Designing a nanobody against a bacterial ester cyclase

The surface covered by this nanobody took in helices, strands and loops of a bacterial ester cyclase, with oily and aromatic side chains lying among charged ones. Every structure and outcome here was predicted by a model, and none was measured.

The target sequence: MQRSPLWLEYSLSGRKRGRSVTEDEAIEVARGIVACDNARDLEGYRALLWDDYHAEVNGAEGVTSGDAEADSLARYWRGFSDGYAAEELVVASGNIVTMRYRLTGTNDGEMEGRPATGRKIDVAGCTIFEVEEGRVRRVFRYLDVFTWLGQLGMLPADDT

The starting nanobody: EVQLVESGGGLVQPGGSLRLSCTASGMLLREFIVGWYRQAPGNQRELAATIAPSGNTIYADSVKGRFTISRDKNTVYLQMNSLKPEDTAVYYCHLIRFLGHLVFSDYWGQGTQVTVSS

Computed backbone of the complex, before any changes:
């Protein structure tokens, strides 16, 4: 007998959450996240996250609070002042939203101790959002990191 | 804090082989993009090989077919065959993990010398 993931059993079995989010409402929360990012609205972005927000990034644990997620967003904006996320596909099943998107921008600022490179990025991403009571509780984020690293010159030189 | 310990460097004749190891204490390397970089005297540090969490690998053209990157739980390896004098360099392991958006942490080893000479 296979067991459900522990987080799913805990989420379904004992929580007090009020009414469930409809699929259309869950999609609008996910779209709200992208809209706040693109508008550089940090306060609006943070308001769409639970305090105990949790991110998984490329299969590994990322940030584990809404405050840390907002901080990571602000650090990304510093490195890519023209960064933009374009929605390409969105689907939902209950409170789970999957969004495919494309990230573009120019590395025009300092990034994790590395000076700006002036290089452009254009990478695919996919995020699964877990939405509860109008806010994002958890994400699973997948980014095309080899394309991104190559674009920023962090892999062997691009020969033509 | 992550500590990286490289080993396996040394002096070898042309055509010989070496196997470099990089051990990351207290962590699982499958969560990182792991690379071997090298720097010869007077040159910039360059990527030789990298392996992603997915297992996908990329090699510099100068080492393709001669070097193989692999990993286990907490150690990454660089098998270097058919070594040439041009492979003489300090070899560094490098780990990258993404935390959130495009924000990452990275770590460098202290380096291990590889010398290929007759």
């Amino acid at each position: 007998m296979q067991r459900s993931p522990l987080w799913l059993e805990y989420s379904l079995s004992g929580r007090k959450r009020g009414r469930s989010v409809t699929e259309d409402e869950a999609i609008e929360v996910a779209r709200g996240i992208v809209a706040c990012d693109n508008a550089r609205d940090l306060e609006g972005y943070r308001a769409l996250l639970w305090d105990d927000y949790h991110a998984e990034v490329n299969g590994a644990e990322g940030v584990t609070s809404g405050d840390a997620e907002a901080d990571s967003l602000a650090r990304y904006w510093r490195g890519f002042s023209d960064g933009y996320a374009a929605e390409e596909l969105v689907v939902a099943s209950g409170n789970i939203v999957t969004m495919r998107y494309r990230l573009t921008g120019t590395n025009d600022g300092e990034m994790e101790g590395r000076p700006a490179t002036g290089r452009k990025i254009d990478v695919a991403g996919c995020t699964i959002f877990e939405v509860e009571e109008g806010r994002v509780r958890r994400v699973f984020r997948y980014l095309d990191v080899f394309t991104w690293l190559g674009q920023l010159g962090m892999l062997p030189a691009d020969d033509t | 804090e992550v500590q990286l310990v490289e080993s396996g460097g040394g002096l070898v004749q042309p055509g010989g082989s070496l196997r470099l190891s990089c051990t990351a204490s207290g962590m699982l390397l499958r969560e990182f993009i792991v690379g071997w970089y090298r720097q010869a005297p007077g040159n910039q540090r360059e990527l030789a090989a990298t392996i992603a969490p997915s297992g996908n690998t990329i090699y510099a053209d100068s080492v393709k077919g001669r070097f193989t990157i692999s990993r286990d739980k907490n150690t990454v390896y660089l098998q270097m065959n058919s070594l040439k004098p041009e492979d003489t360099a300090v070899y560094y392991c490098h780990l990258i993990r993404f935390l959130g958006h495009l924000v990452f942490s990275d770590y460098w080893g202290q380096g291990t010398q590889v010398t290929v000479s007759s």

Numbering runs sequentially along each chain, rather than by an antibody scheme. At the outset, the binder's CDR3 lay against target S72, Y76 and W148, while CDR1 and CDR2 met target F146. Each variant was compared with the best so far, the working design.

1. The first variant combined R97S and V103Y in CDR3. Binder R97 had grazed target A60, and V103 had rested against target S72, R75 and Y76. Predicted affinity went down, and the starting design stayed. No reliable pose emerged, so crowding by the tyrosine was only a possibility.

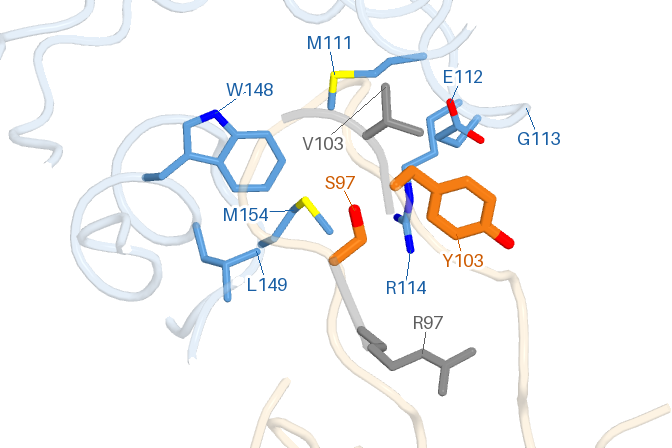
V103Y and R97S laid onto the earlier pose near target E112, R114 and W148, with old side chains gray, new ones orange and target residues blue. These views use one predicted model apiece and draw its polar contacts as dashes; the text counts only contacts that most of the models share.

2. Next came T50I and F104L. Binder T50 had brushed target F146 and L155, while F104 lay against target M111, E112, R114, W148 and M154. Introducing the pair kept predicted affinity about level, and neither was adopted. The isoleucine met target L155 and the leucine retained only W148 and M154, so a gain may have offset a loss.

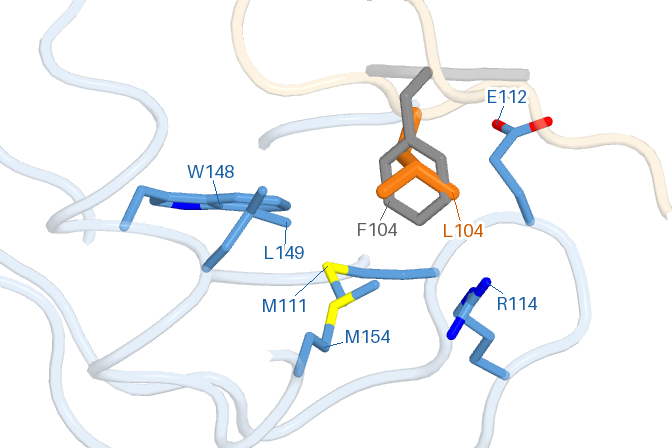
F104L beside target M111, E112, R114, W148 and M154.

3. N56R was paired with H101L. Binder N56 had skimmed target F146; H101 had hydrogen-bonded to target Y45 and E69 and touched S72, L73 and Y76. Together they produced a large gain in predicted binding and entered the working design. The arginine lay against target F146 and formed a salt bridge with D158. The leucine settled among target Y76, Y101, L103 and R141, where hydrophobic burial may have outweighed the lost hydrogen bonds.

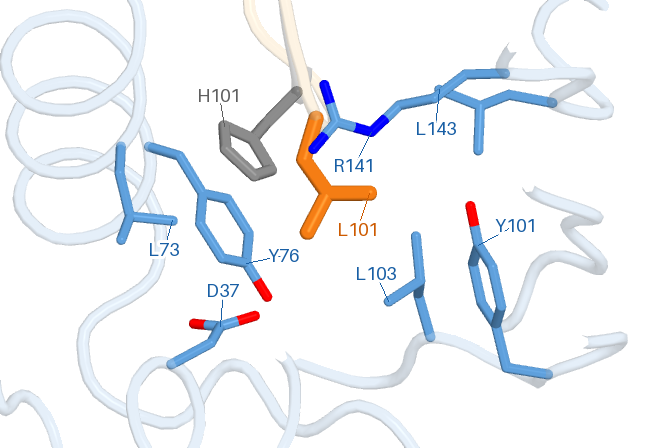
H101L among target Y76, Y101, L103 and R141.

4. A52P and F98Y altered an alanine touching target F146 and a phenylalanine touching target V57, V145 and W148. The substitutions severely compromised predicted affinity and were dropped. The model found no trustworthy pose. Proline could have distorted CDR2, or the tyrosine's hydroxyl could have been unwelcome among oily neighbours.

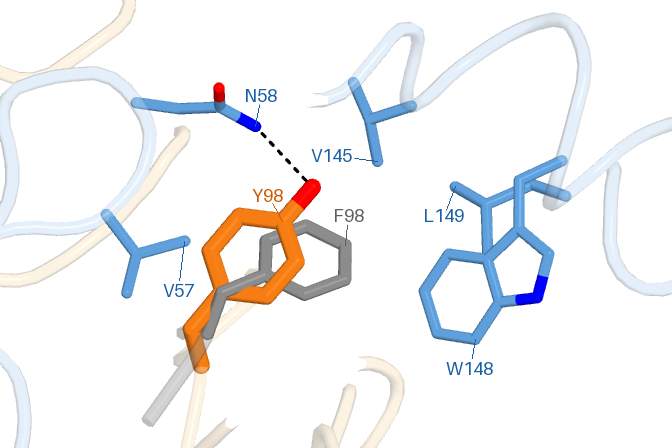
F98Y near target V57, V145 and W148.

5. F32R came with V103T. Binder F32, in CDR1, had rested on target A60, and V103 on target S72, R75 and Y76. This variant's predicted binding outperformed the working design, which it replaced. The arginine kept A60 and hydrogen-bonded to the backbone of target E61. Threonine, shaped like valine but bearing a hydroxyl, kept R75 and Y76 and hydrogen-bonded to S72. Both plausibly helped by adding polar bonds while preserving packing.

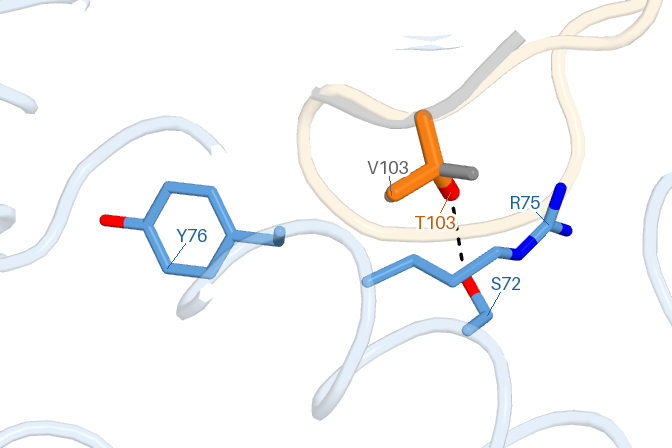
V103T beside target S72, R75 and Y76.

6. R56W and G100D replaced the arginine touching target F146 and D158, and a glycine lying loosely by target V57, E69, S72, R141 and L143. Predicted affinity fell sharply, and both were discarded. The tryptophan found no stable partner. The aspartate bonded to target Y53 and R141 but also pressed against the negative E69. Repulsion there, along with weaker coverage of target F146, may have outweighed the new bonds.

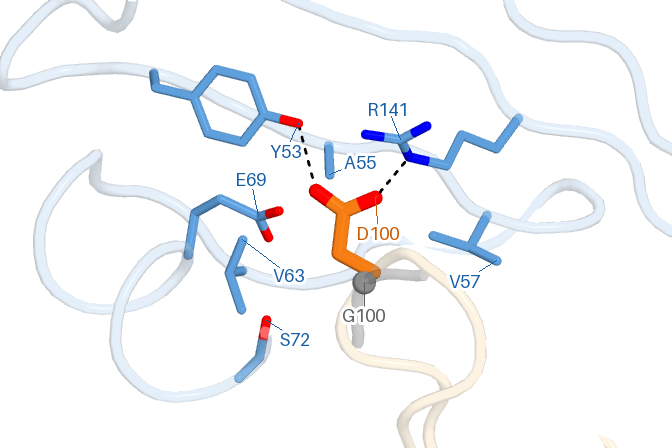
G100D near target Y53, E69 and R141.

7. T103A and D106I changed the threonine bonded to target S72 and an aspartate salt-bridged to target R114, near E112. Introducing them lowered predicted affinity, so neither was kept. Alanine touched only S72, and isoleucine retained a backbone bond to E112 without the salt bridge. Losing these side-chain bonds probably contributed.

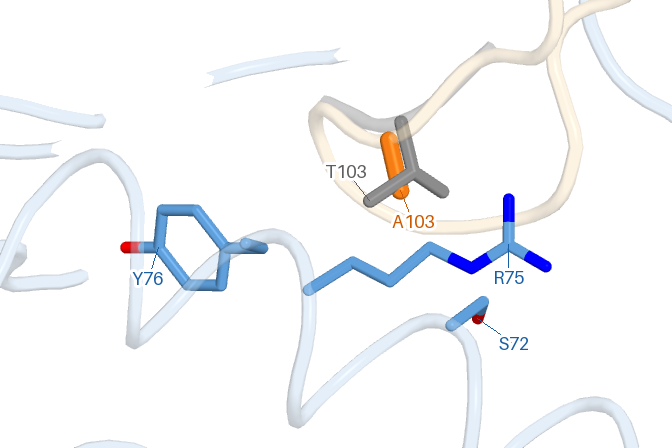
T103A beside target S72, R75 and Y76.

8. L99F and L101F enlarged two CDR3 leucines. Binder L99 had bonded backbone to backbone with target V63, and L101 had sat among target Y76, Y101, L103 and R141. In the working design, they produced a loss in predicted binding and were set aside. Binder F99 kept its bond and reached target G62 and R75, while F101 gained target S72 and L73 but left Y101. The contacts offered no clear explanation.

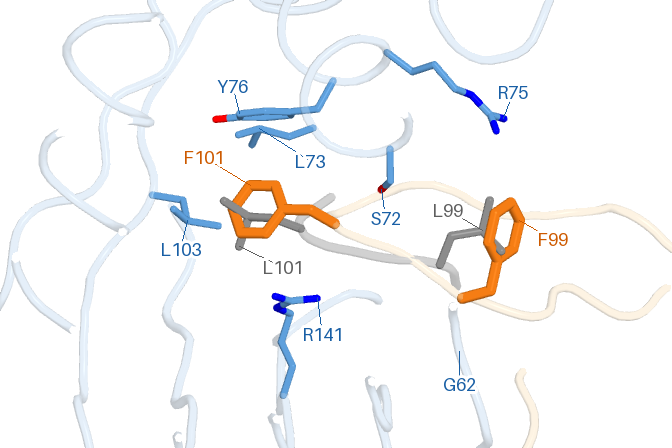
L101F and L99F near target G62, L73, R75, Y76 and R141.

9. R56L and L102S replaced the arginine at target F146 and D158, and a leucine nestled against target Y76, L103 and W148. The substitutions compromised predicted affinity and went no further. Binder L56 kept F146 without the salt bridge, while S102 lost target L103. A small polar serine presumably filled this hydrophobic space poorly.

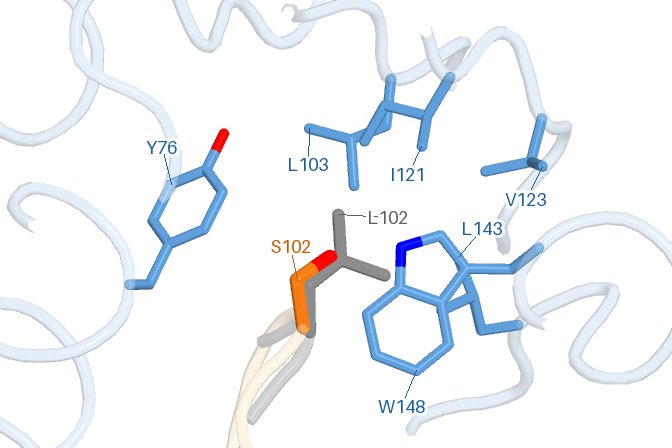
L102S near target Y76, L103 and W148.

10. G100Y and L101D changed neighbours: the glycine near target E69 and R141, and the leucine among target Y76, Y101, L103 and R141. Predicted binding fell far short of the working design, which stood. No dependable pose was found. Tyrosine may have lacked room, and burying aspartate in a leucine's place would be costly.

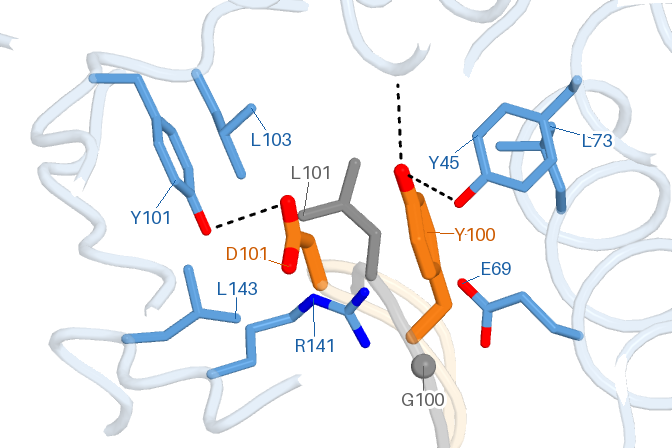
L101D and G100Y near target E69, Y101, L103 and R141.

11. R32W and T103M replaced residues that hydrogen-bonded to the target's E61 backbone and to its S72, respectively. Predicted affinity dropped steeply, and the variant was rejected. It could not be placed with confidence. Methionine lacked the hydroxyl and, like tyrosine earlier, may have been too large here, though the tryptophan could also have been responsible.

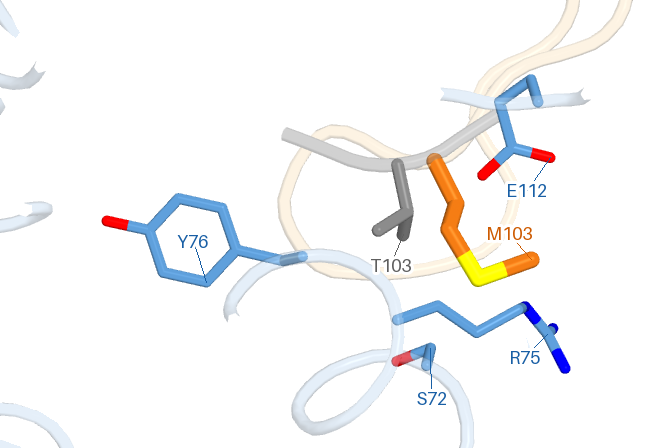
T103M near target S72, R75 and Y76.

12. L99A and F104D altered the leucine whose backbone paired with target V63 and the phenylalanine spanning target M111, E112, R114, W148 and M154. Introducing them greatly lowered predicted affinity, and neither was retained. The pose was uncertain. Since leucine had been tolerated at binder position 104, a plausible culprit was negative charge beside target E112 and the hydrophobic W148 and M154.

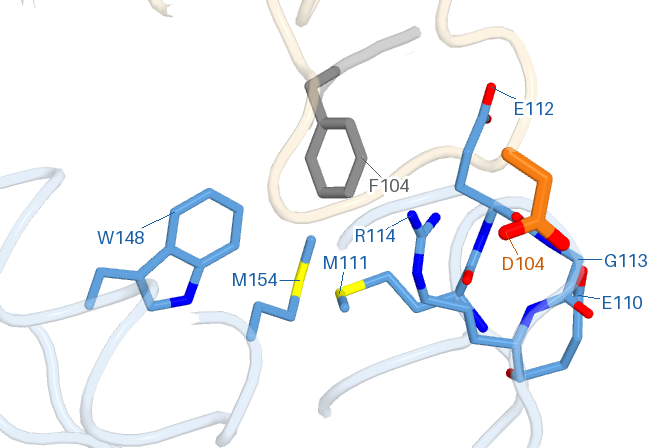
F104D laid onto the earlier pose near target E112, W148 and M154.

13. F98L was combined with S105D. Binder F98 had touched target V57, V145 and W148, while S105 only brushed target R75 and E112. The pair produced a gain in predicted binding and was carried forward. The leucine met target V57, N58 and V145. The aspartate formed a salt bridge with R75, which may have more than paid for its closeness to E112. Binder F104 also gained a backbone bond to E112.

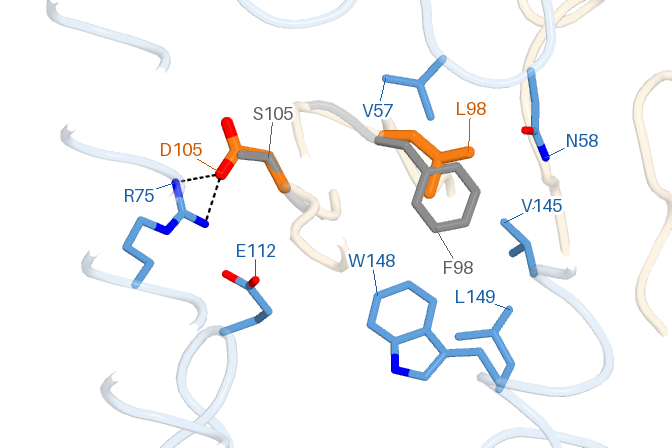
F98L and S105D with target V57, N58, R75, E112 and V145.

14. I58N and L101P changed a CDR2 isoleucine resting on target F146 and P156, and the leucine among target Y76, Y101, L103 and R141. The substitutions reduced predicted affinity and were dropped. Asparagine kept only P156, and proline touched only target L73. Lost hydrophobic packing at either site was a likely cause.

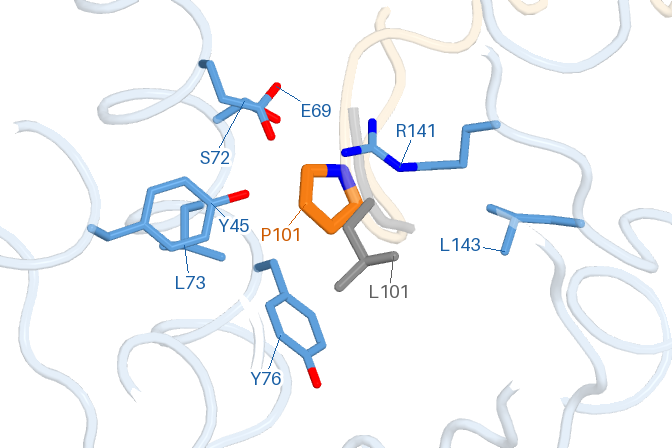
L101P near target L73, Y76 and R141.

15. R56L returned, now with L102Y. Binder R56 by then touched only target F146, and L102 lay against target Y76, L103 and W148. The variant underperformed the working design in predicted binding and was not adopted. Binder L56 kept F146, but the tyrosine lost W148, and binder L101 lost target Y76 and L103. The larger ring may have dislodged its neighbour.

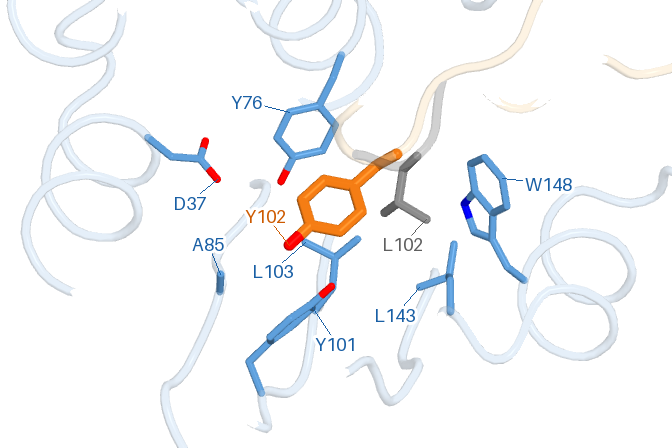
L102Y near target Y76, L103 and W148.

16. L98A and L102V shortened two leucines, the first touching target V57, N58 and V145, the second target Y76, L103 and W148. Predicted affinity went down, and both leucines stayed. Alanine retained only V57, while valine traded target L103 for F80. The shorter side chains probably left space unfilled.

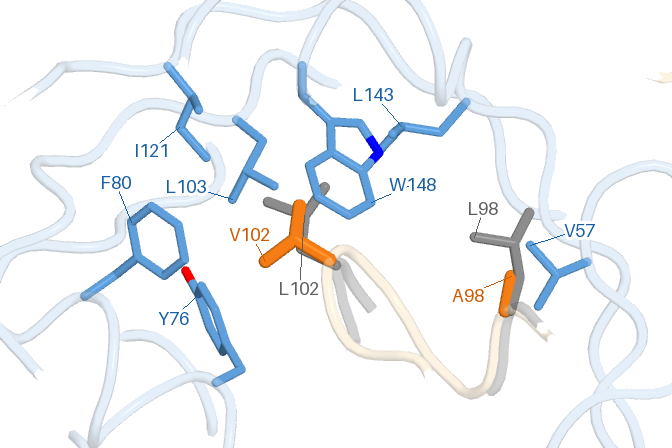
L102V and L98A near target V57, Y76, F80, L103 and W148.

17. A52L and I58V changed two CDR2 residues that touched target F146, the isoleucine also reaching P156. Introducing them raised predicted affinity substantially, and both joined the working design. Each kept its partners, while binder E31, I33 and T50 gained target G59, L149 and P156, respectively, and some contacts elsewhere lapsed. Enlarging one side chain and trimming the other may have improved the fit around F146, though the contacts did not fully explain so large a gain.

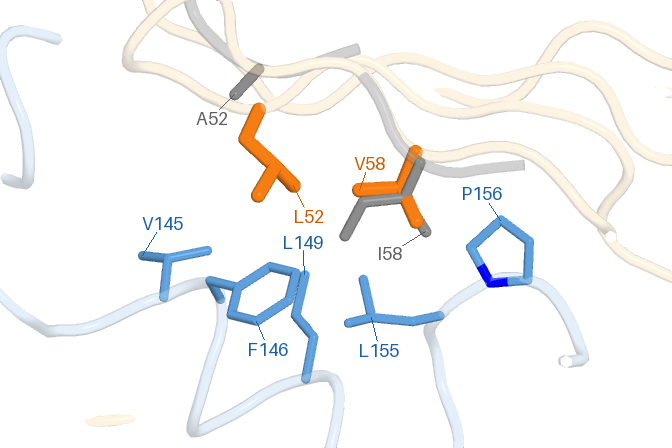
I58V and A52L near target F146, L149 and P156.

18. P53I and D106K replaced a proline touching target N58 and the aspartate salt-bridged to target R114. They produced a large loss in predicted binding and were discarded. Isoleucine kept N58, but lysine merely grazed target E112, and CDR1 lost contact with target G59, A60 and V145. The charge reversal broke the salt bridge, and removing proline may have shifted the neighbouring loop.

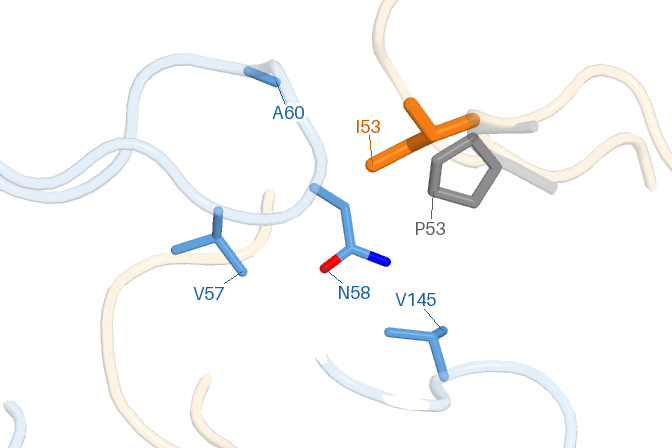
P53I near target V57, N58, A60 and V145.

The best design overall was variant 17, which carried F32R, A52L, N56R, I58V, F98L, H101L, V103T and S105D. Its predicted binding was far better than the starting design's, and its interface was modelled with confidence.

The final sequence: EVQLVESGGGLVQPGGSLRLSCTASGMLLRERIVGWYRQAPGNQRELAATILPSGRTVYADSVKGRFTISRDKNTVYLQMNSLKPEDTAVYYCHLIRLLGLLTFDDYWGQGTQVTVSS

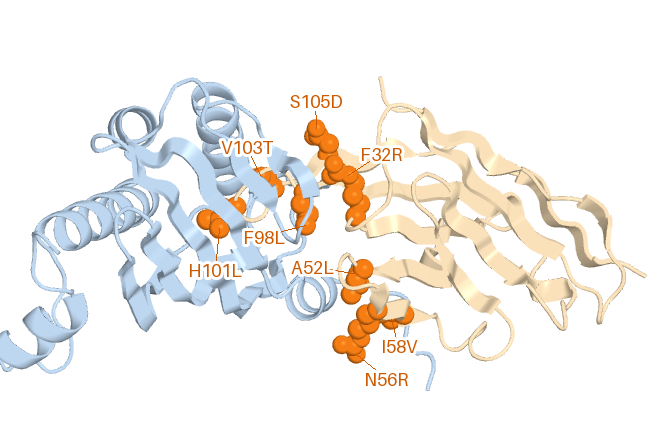
The whole final complex, with the target pale blue, the binder pale orange and side chains that differ from the start as orange spheres.

Because substitutions came in pairs, the case for any single one remained an inference. Overall, the predictions favored a hydrophobic CDR3 core: binder leucines at 101 and 102 against target Y76, Y101, L103 and W148, leucine at 98 by target V57, and a hydrophobic residue at 104 over target W148 and M154. Around target F146, they favored binder L52, R56 and V58.

Beside that core, they favored polar side chains with matching partners: binder R32 at the target's E61 backbone, T103 at target S72, and aspartates at 105 and 106 facing target R75 and R114. They argued against replacing binder G100, putting bulk at 103, resizing the leucines at 101 and 102, placing negative charge at 101 or 104, and giving up the aspartate at 106.